Replacements in a nanobody directed at a bacterial cupin

The target is a cupin from Actinomycetota, possibly one domain of a larger protein: MTAPDNPEIGPIGDRVLYEDEHVRIWEMILEPGQRSPLHHHENDYVVVVVEGDHVTVEPDEASEERSGDGYGSVVVEPGQSVFLHKGATEVAINSGVRRYRDIQVELLG

The starting binder is a nanobody of 114 residues: QVQLVETGGGLVQPGGSLRLSCTASGFTDYPEVFTWYRQAPGKQRELVAVIVVYVDEKNYTDSVRGRFTISRDNTKNMVYLQMNSLKPEDTAVYYCNVNVSDSWGQGTQVTVSS

The site combines the target's strand residues His54, Thr56, Glu58, Ser73 and Ile93 with its loop residues Glu31 to Arg35, Glu61, Tyr71 and Ser95 to Val97. Numbering runs sequentially along each chain, without an antibody scheme. Nothing here is measured in a laboratory, as all structures and outcomes are computed. Each variant is compared with its parent, the best design up to that point.

If the binder is edited by p.Tyr54Lys in CDR2, it is predicted to bind more strongly. The tyrosine lies against the target's Glu58, whereas the lysine forms a salt bridge with it and packs against the target's Tyr71. A positive charge plausibly suits this acidic neighbourhood. Although binder Glu32 stops packing against the target's Arg35, this variant becomes the parent.

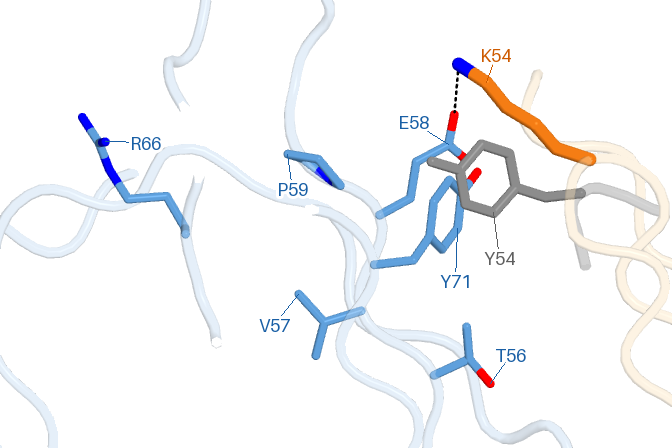
The p.Tyr54Lys replacement near the target's Glu58 and Tyr71, with the old side chain gray, the new one orange and target residues blue. In every panel, a dashed line is a polar contact in that particular model; only those that persist from model to model count as bonds in the text.

Once p.Asn59Gly is made in CDR2, the modelled interaction is greatly undermined. The asparagine rests on the target's His54 and hydrogen bonds to the backbone of its Ser95. With glycine there is no reliable docked arrangement to inspect. Removing the side chain probably costs packing, and may also loosen the binder's backbone.

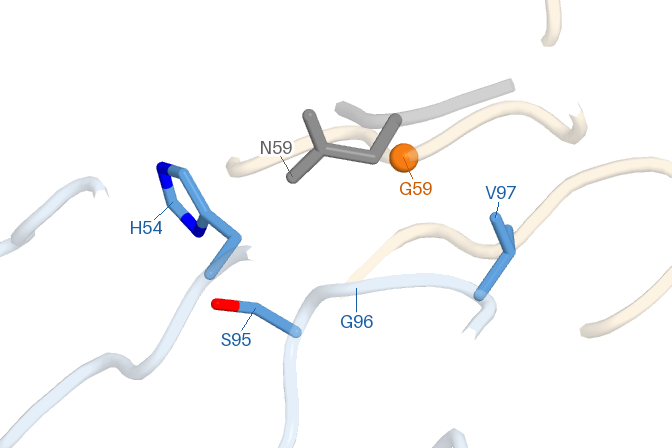
The p.Asn59Gly replacement beside the target's His54, Ser95 and Gly96.

With p.Asp29Tyr in CDR1, the predicted affinity falls. The aspartate only grazes the target's Arg35, while the tyrosine packs against it and makes a hydrogen bond. Binder Glu57 and Asn59 also gain contacts, but binder Lys54 loses its salt bridge to the target's Glu58. That loss may contribute, though the contacts give no clear explanation. The parent stays.

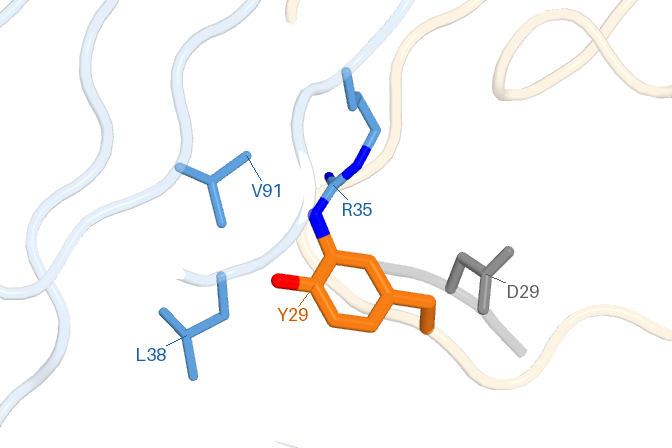
The p.Asp29Tyr replacement with the target's Arg35, Leu38 and Val91.

When you put p.Glu32Lys in CDR1 and p.Asn99Glu in CDR3 into the binder together, the computed affinity rises. Binder Glu32 scarcely reaches the target's Arg35. The lysine packs against it, despite their like charges, and forms a salt bridge with the target's Glu58. At binder position 99, a hydrogen bond to Arg35 gives way to packing and a salt bridge. Each new charge thus finds an opposite partner, a likely reason for the gain, but I cannot divide the credit between them. Both are carried forward.

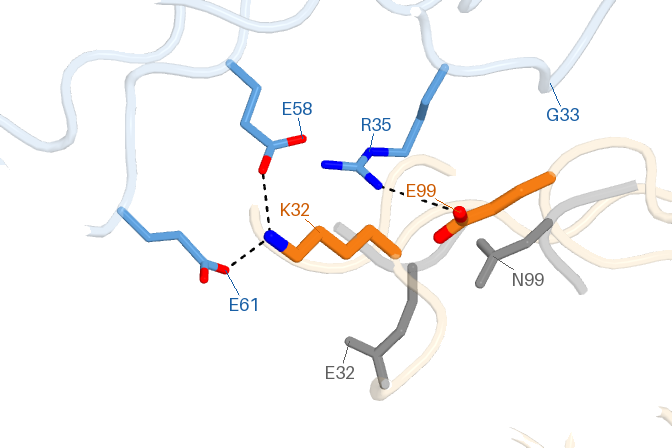
The p.Glu32Lys and p.Asn99Glu replacements among the target's Arg35, Glu58 and Glu61.

Carrying p.Val100Asn in CDR3, the binder forms an interaction predicted to be stronger than the parent's. The valine lies against the target's Glu31, Gly33 and Gln34, and the asparagine keeps Glu31 and Gln34. Framework Thr61 of the binder also regains a contact with the target's Val97, lost in the previous step. An amide may suit this polar loop better than a hydrophobic group, although no new hydrogen bond appears. This is the new parent.

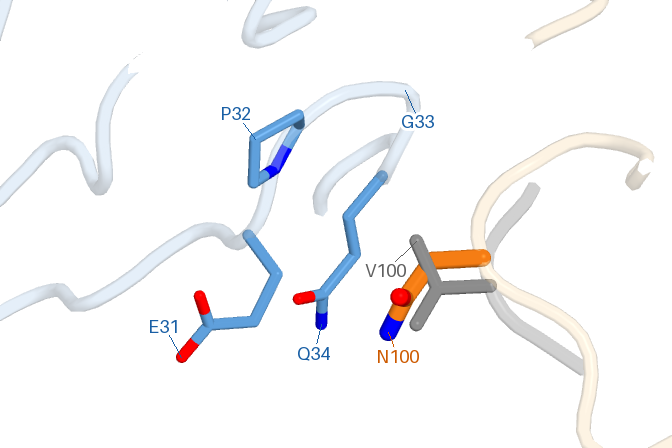
The p.Val100Asn replacement along the target loop from Glu31 to Gln34.

If the binder is edited by p.Val50Leu and p.Glu57Asp, both in CDR2, it is expected to bind about as strongly as before. Leucine keeps the valine's packing on the target's Ser95 and also reaches its Pro32. Aspartate keeps the glutamate's hydrogen bonds to the target's Thr56 and Ser73. A few CDR1 contacts slip, including a salt bridge that binder Lys32 by now makes with the target's Glu61. Both replacements preserve the local chemistry, and neither is kept.

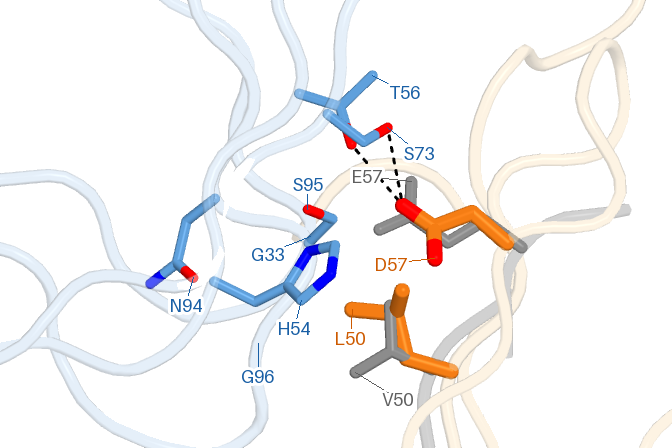
The p.Val50Leu and p.Glu57Asp replacements near the target's Thr56, Ser73 and Ser95.

Once p.Asp29Phe is made, the modelled interaction is essentially preserved. In this parent the aspartate has no persistent contact with the target, and neither does the phenylalanine. The bridge from binder Lys32 to the target's Glu61 again disappears at no evident cost. Since tyrosine was tried in an earlier parent, we cannot simply blame its result on the hydroxyl. Aspartate stays.

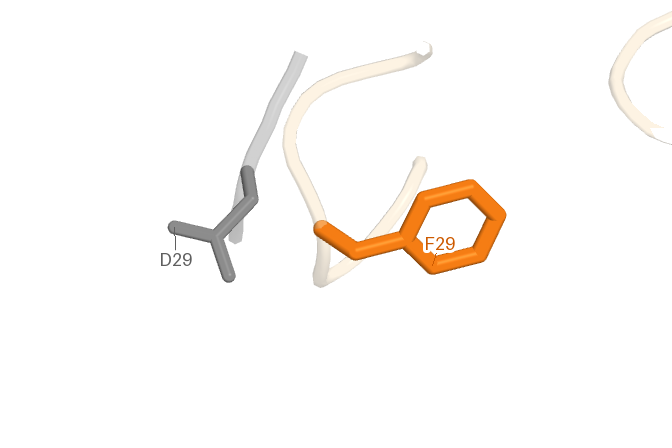
The p.Asp29Phe replacement, with no target residue near enough to be drawn.

With p.Val33Ile in CDR1, the predicted affinity drops. Both side chains pack against the target's Gly33, Arg35 and Ile93, but with isoleucine present, binder Val52 loses its own contact with Ile93. I infer that the space is already filled and the extra carbon disturbs the neighbouring packing. Valine is retained.

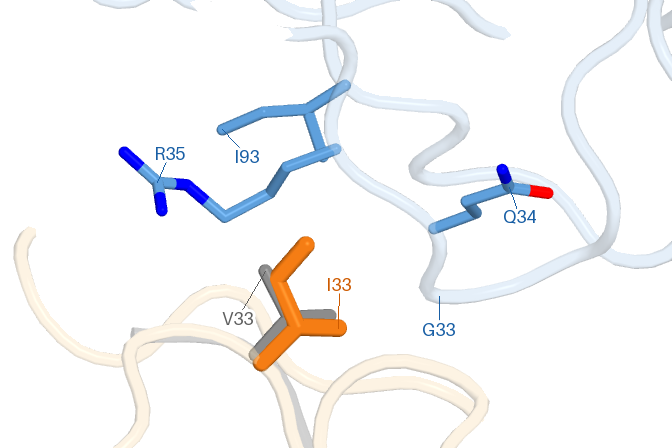
The p.Val33Ile replacement against the target's Gly33, Arg35 and Ile93.

When you put p.Glu99Asp into the binder, the computed affinity falls sharply. Glutamate packs along the target's Arg35 and pairs with its charge, whereas aspartate only brushes the target's Gly33. Binder Lys32 also lets go of the target's Glu58, and binder Val33 of its Ile93. The charge is unchanged, so reach seems to be the issue: one methylene shorter, the acid misses the arginine. Glutamate stays.

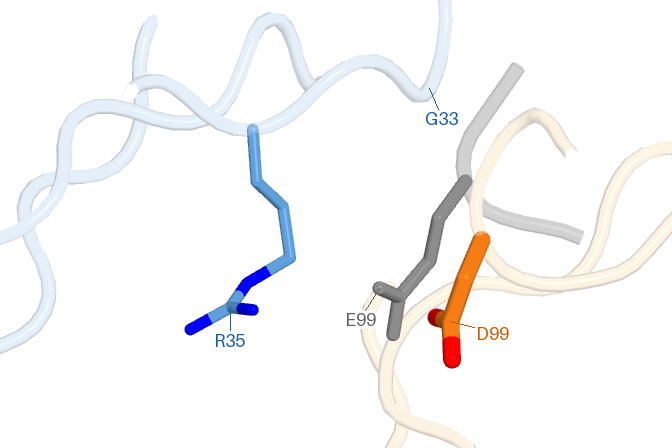
The p.Glu99Asp replacement near the target's Gly33 and Arg35.

Carrying p.Thr28Ser in CDR1, the binder forms a predicted interaction that roughly matches the parent's. Neither residue makes a lasting contact with the target, so the missing methyl group presumably matters little. Only the bridge between binder Lys32 and the target's Glu61 is lost, and the parent is unchanged.

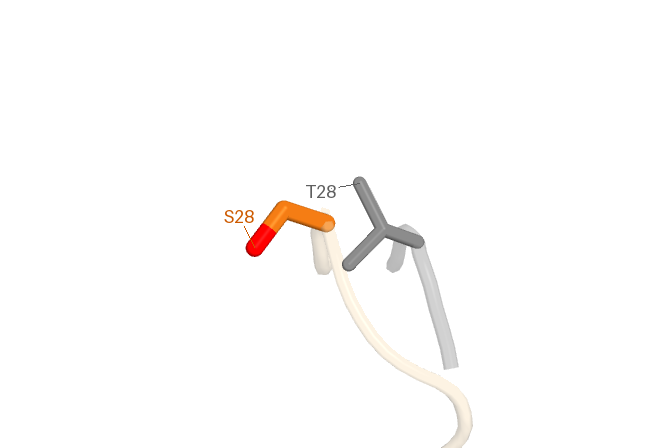
The p.Thr28Ser replacement, with no target residue close enough to show.

If the binder is edited by p.Lys32Glu and p.Asn59Lys, it is predicted to bind far less strongly. In the parent, binder Lys32 bridges to the target's Glu58 and Glu61, while binder Asn59 sits against its His54 and Ser95. The variant has no dependable docked structure. An acid at 32 would face two target acids, and a lysine at 59 might fit poorly, but either replacement or both could be responsible. Neither is kept.

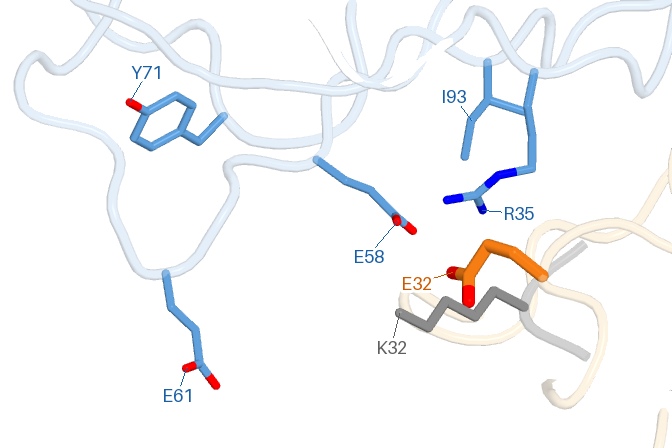
The p.Lys32Glu replacement near the target's Arg35, Glu58 and Glu61.

Once p.Asn59Gln is made, the modelled interaction remains much as in the parent. Glutamine gives up the hydrogen bond to the backbone of the target's Ser95, but still packs against its His54 and adds Gly96. That hydrogen bond therefore looks dispensable, and the trouble with glycine more probably comes from having no side chain at all. The parent stays.

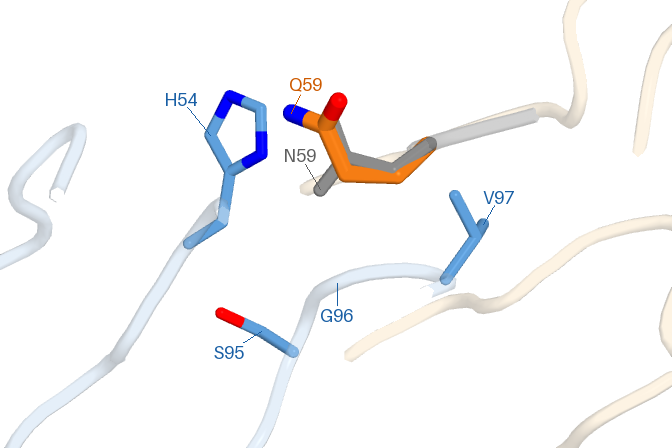
The p.Asn59Gln replacement beside the target's His54, Ser95 and Gly96.

With p.Val50Ser, the predicted affinity falls steeply. Serine trades the valine's packing on the target's Ser95 for a hydrogen bond to that residue's backbone. The bridge from binder Lys32 to the target's Glu61 goes too, but it has gone harmlessly before. The likelier cause is the loss of nonpolar bulk, which one hydrogen bond does not repay. Valine is retained.

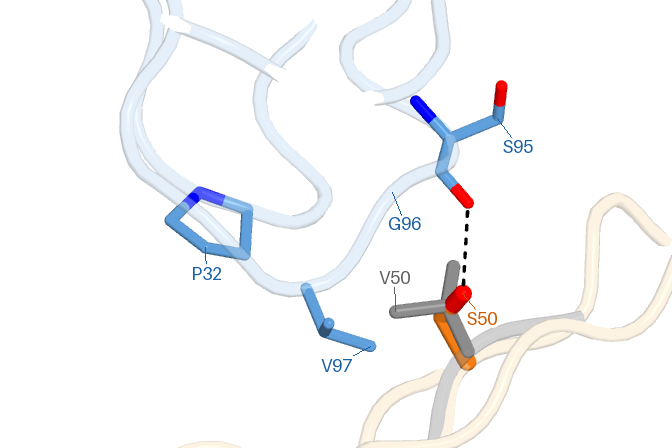
The p.Val50Ser replacement near the target's Pro32 and Ser95.

When you put p.Lys54Tyr into the binder, restoring the starting residue, the computed affinity falls. In this parent the lysine no longer bridges to the target's Glu58, and both residues simply pack against its Tyr71, so the contacts do not explain the difference. Lysine has now come out ahead in two backgrounds, perhaps through a general attraction to nearby target acids, and it stays.

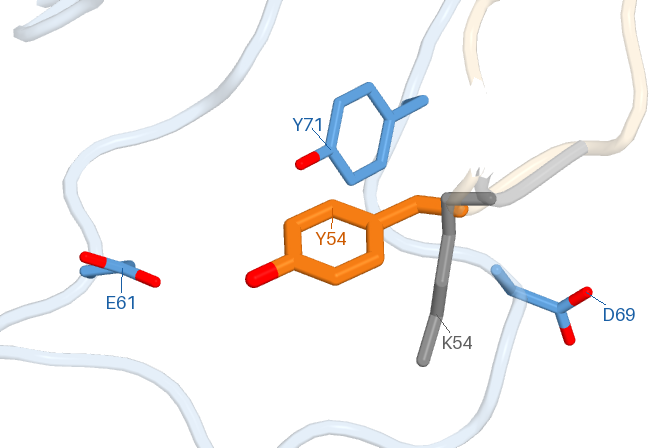
The p.Lys54Tyr replacement with the target's Glu61, Asp69 and Tyr71.

Carrying p.Val50Leu alone, the binder forms an interaction predicted to be about equal to the parent's. Leucine packs against the target's Ser95 just as valine does. Set beside the serine result, this suggests that the position needs an aliphatic side chain but allows some latitude in size. The replacement is not taken up.

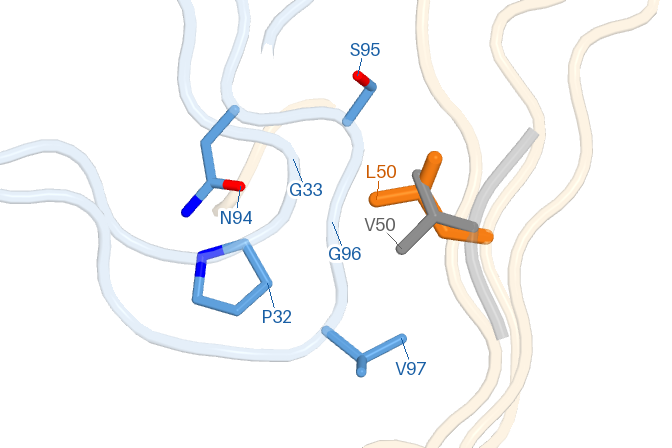
The p.Val50Leu replacement near the target's Pro32, Ser95 and Val97.

If the binder is edited by p.Phe34Tyr in CDR1 and p.Asn59His, it is predicted to bind more strongly. Neither aromatic residue at binder position 34 has a persistent target contact. Histidine gives up the asparagine's backbone hydrogen bond and packs against the target's His54 and Ser95. Meanwhile binder Lys32 loses its contacts with the target's Glu58, but also escapes the close approach of its charge to that of Arg35. The ring at 59 may fit better, or the tyrosine may act indirectly, and this variant cannot separate them. Both are kept.

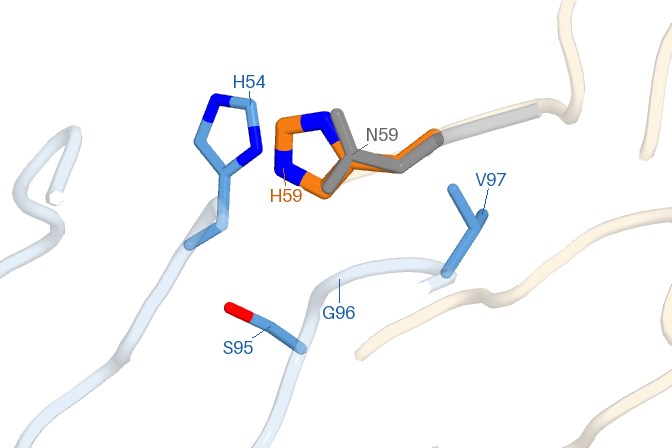
The p.Asn59His replacement against the target's His54 and Ser95.

That variant is the best overall, with a confidently modelled interface and a predicted interaction far better than at the start. It carries p.Glu32Lys, p.Phe34Tyr, p.Tyr54Lys, p.Asn59His, p.Asn99Glu and p.Val100Asn.

Its sequence is: QVQLVETGGGLVQPGGSLRLSCTASGFTDYPKVYTWYRQAPGKQRELVAVIVVKVDEKHYTDSVRGRFTISRDNTKNMVYLQMNSLKPEDTAVYYCNVENSDSWGQGTQVTVSS

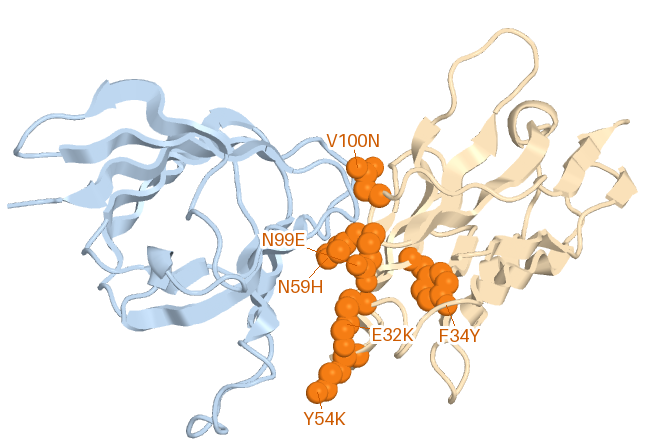
The whole final complex, with the target pale blue, the binder pale orange and side chains that differ from the start as orange spheres.

For this target, the predictions favor well-placed charges around a snugly packed centre. The target's Arg35 wants an acid at binder position 99 with the reach of glutamate. The region around its Glu58, Glu61 and Tyr71 favors lysine at binder position 54 and probably at 32, although individual salt bridges come and go. In the centre, the models favor valine at binder position 33 against the target's Ile93, and valine or leucine at 50 against its Ser95. Binder Leu47 and Val52 add packing but were never varied.

Binder position 59 needs a side chain that can lie against the target's His54: asparagine and glutamine serve equally, and histidine does well in the company of binder Tyr34. Binder Glu57 hydrogen bonds to the target's Thr56, Ser73 and Ser95, and asparagine is favored over valine at binder position 100, beside the target's Gln34. Binder positions 28 and 29 offered no gain. The predictions argue against shortening the acid at 99, enlarging 33 to isoleucine, removing the side chain at 59, placing serine at 50 or tyrosine at 29 or 54, and combining glutamate at 32 with lysine at 59.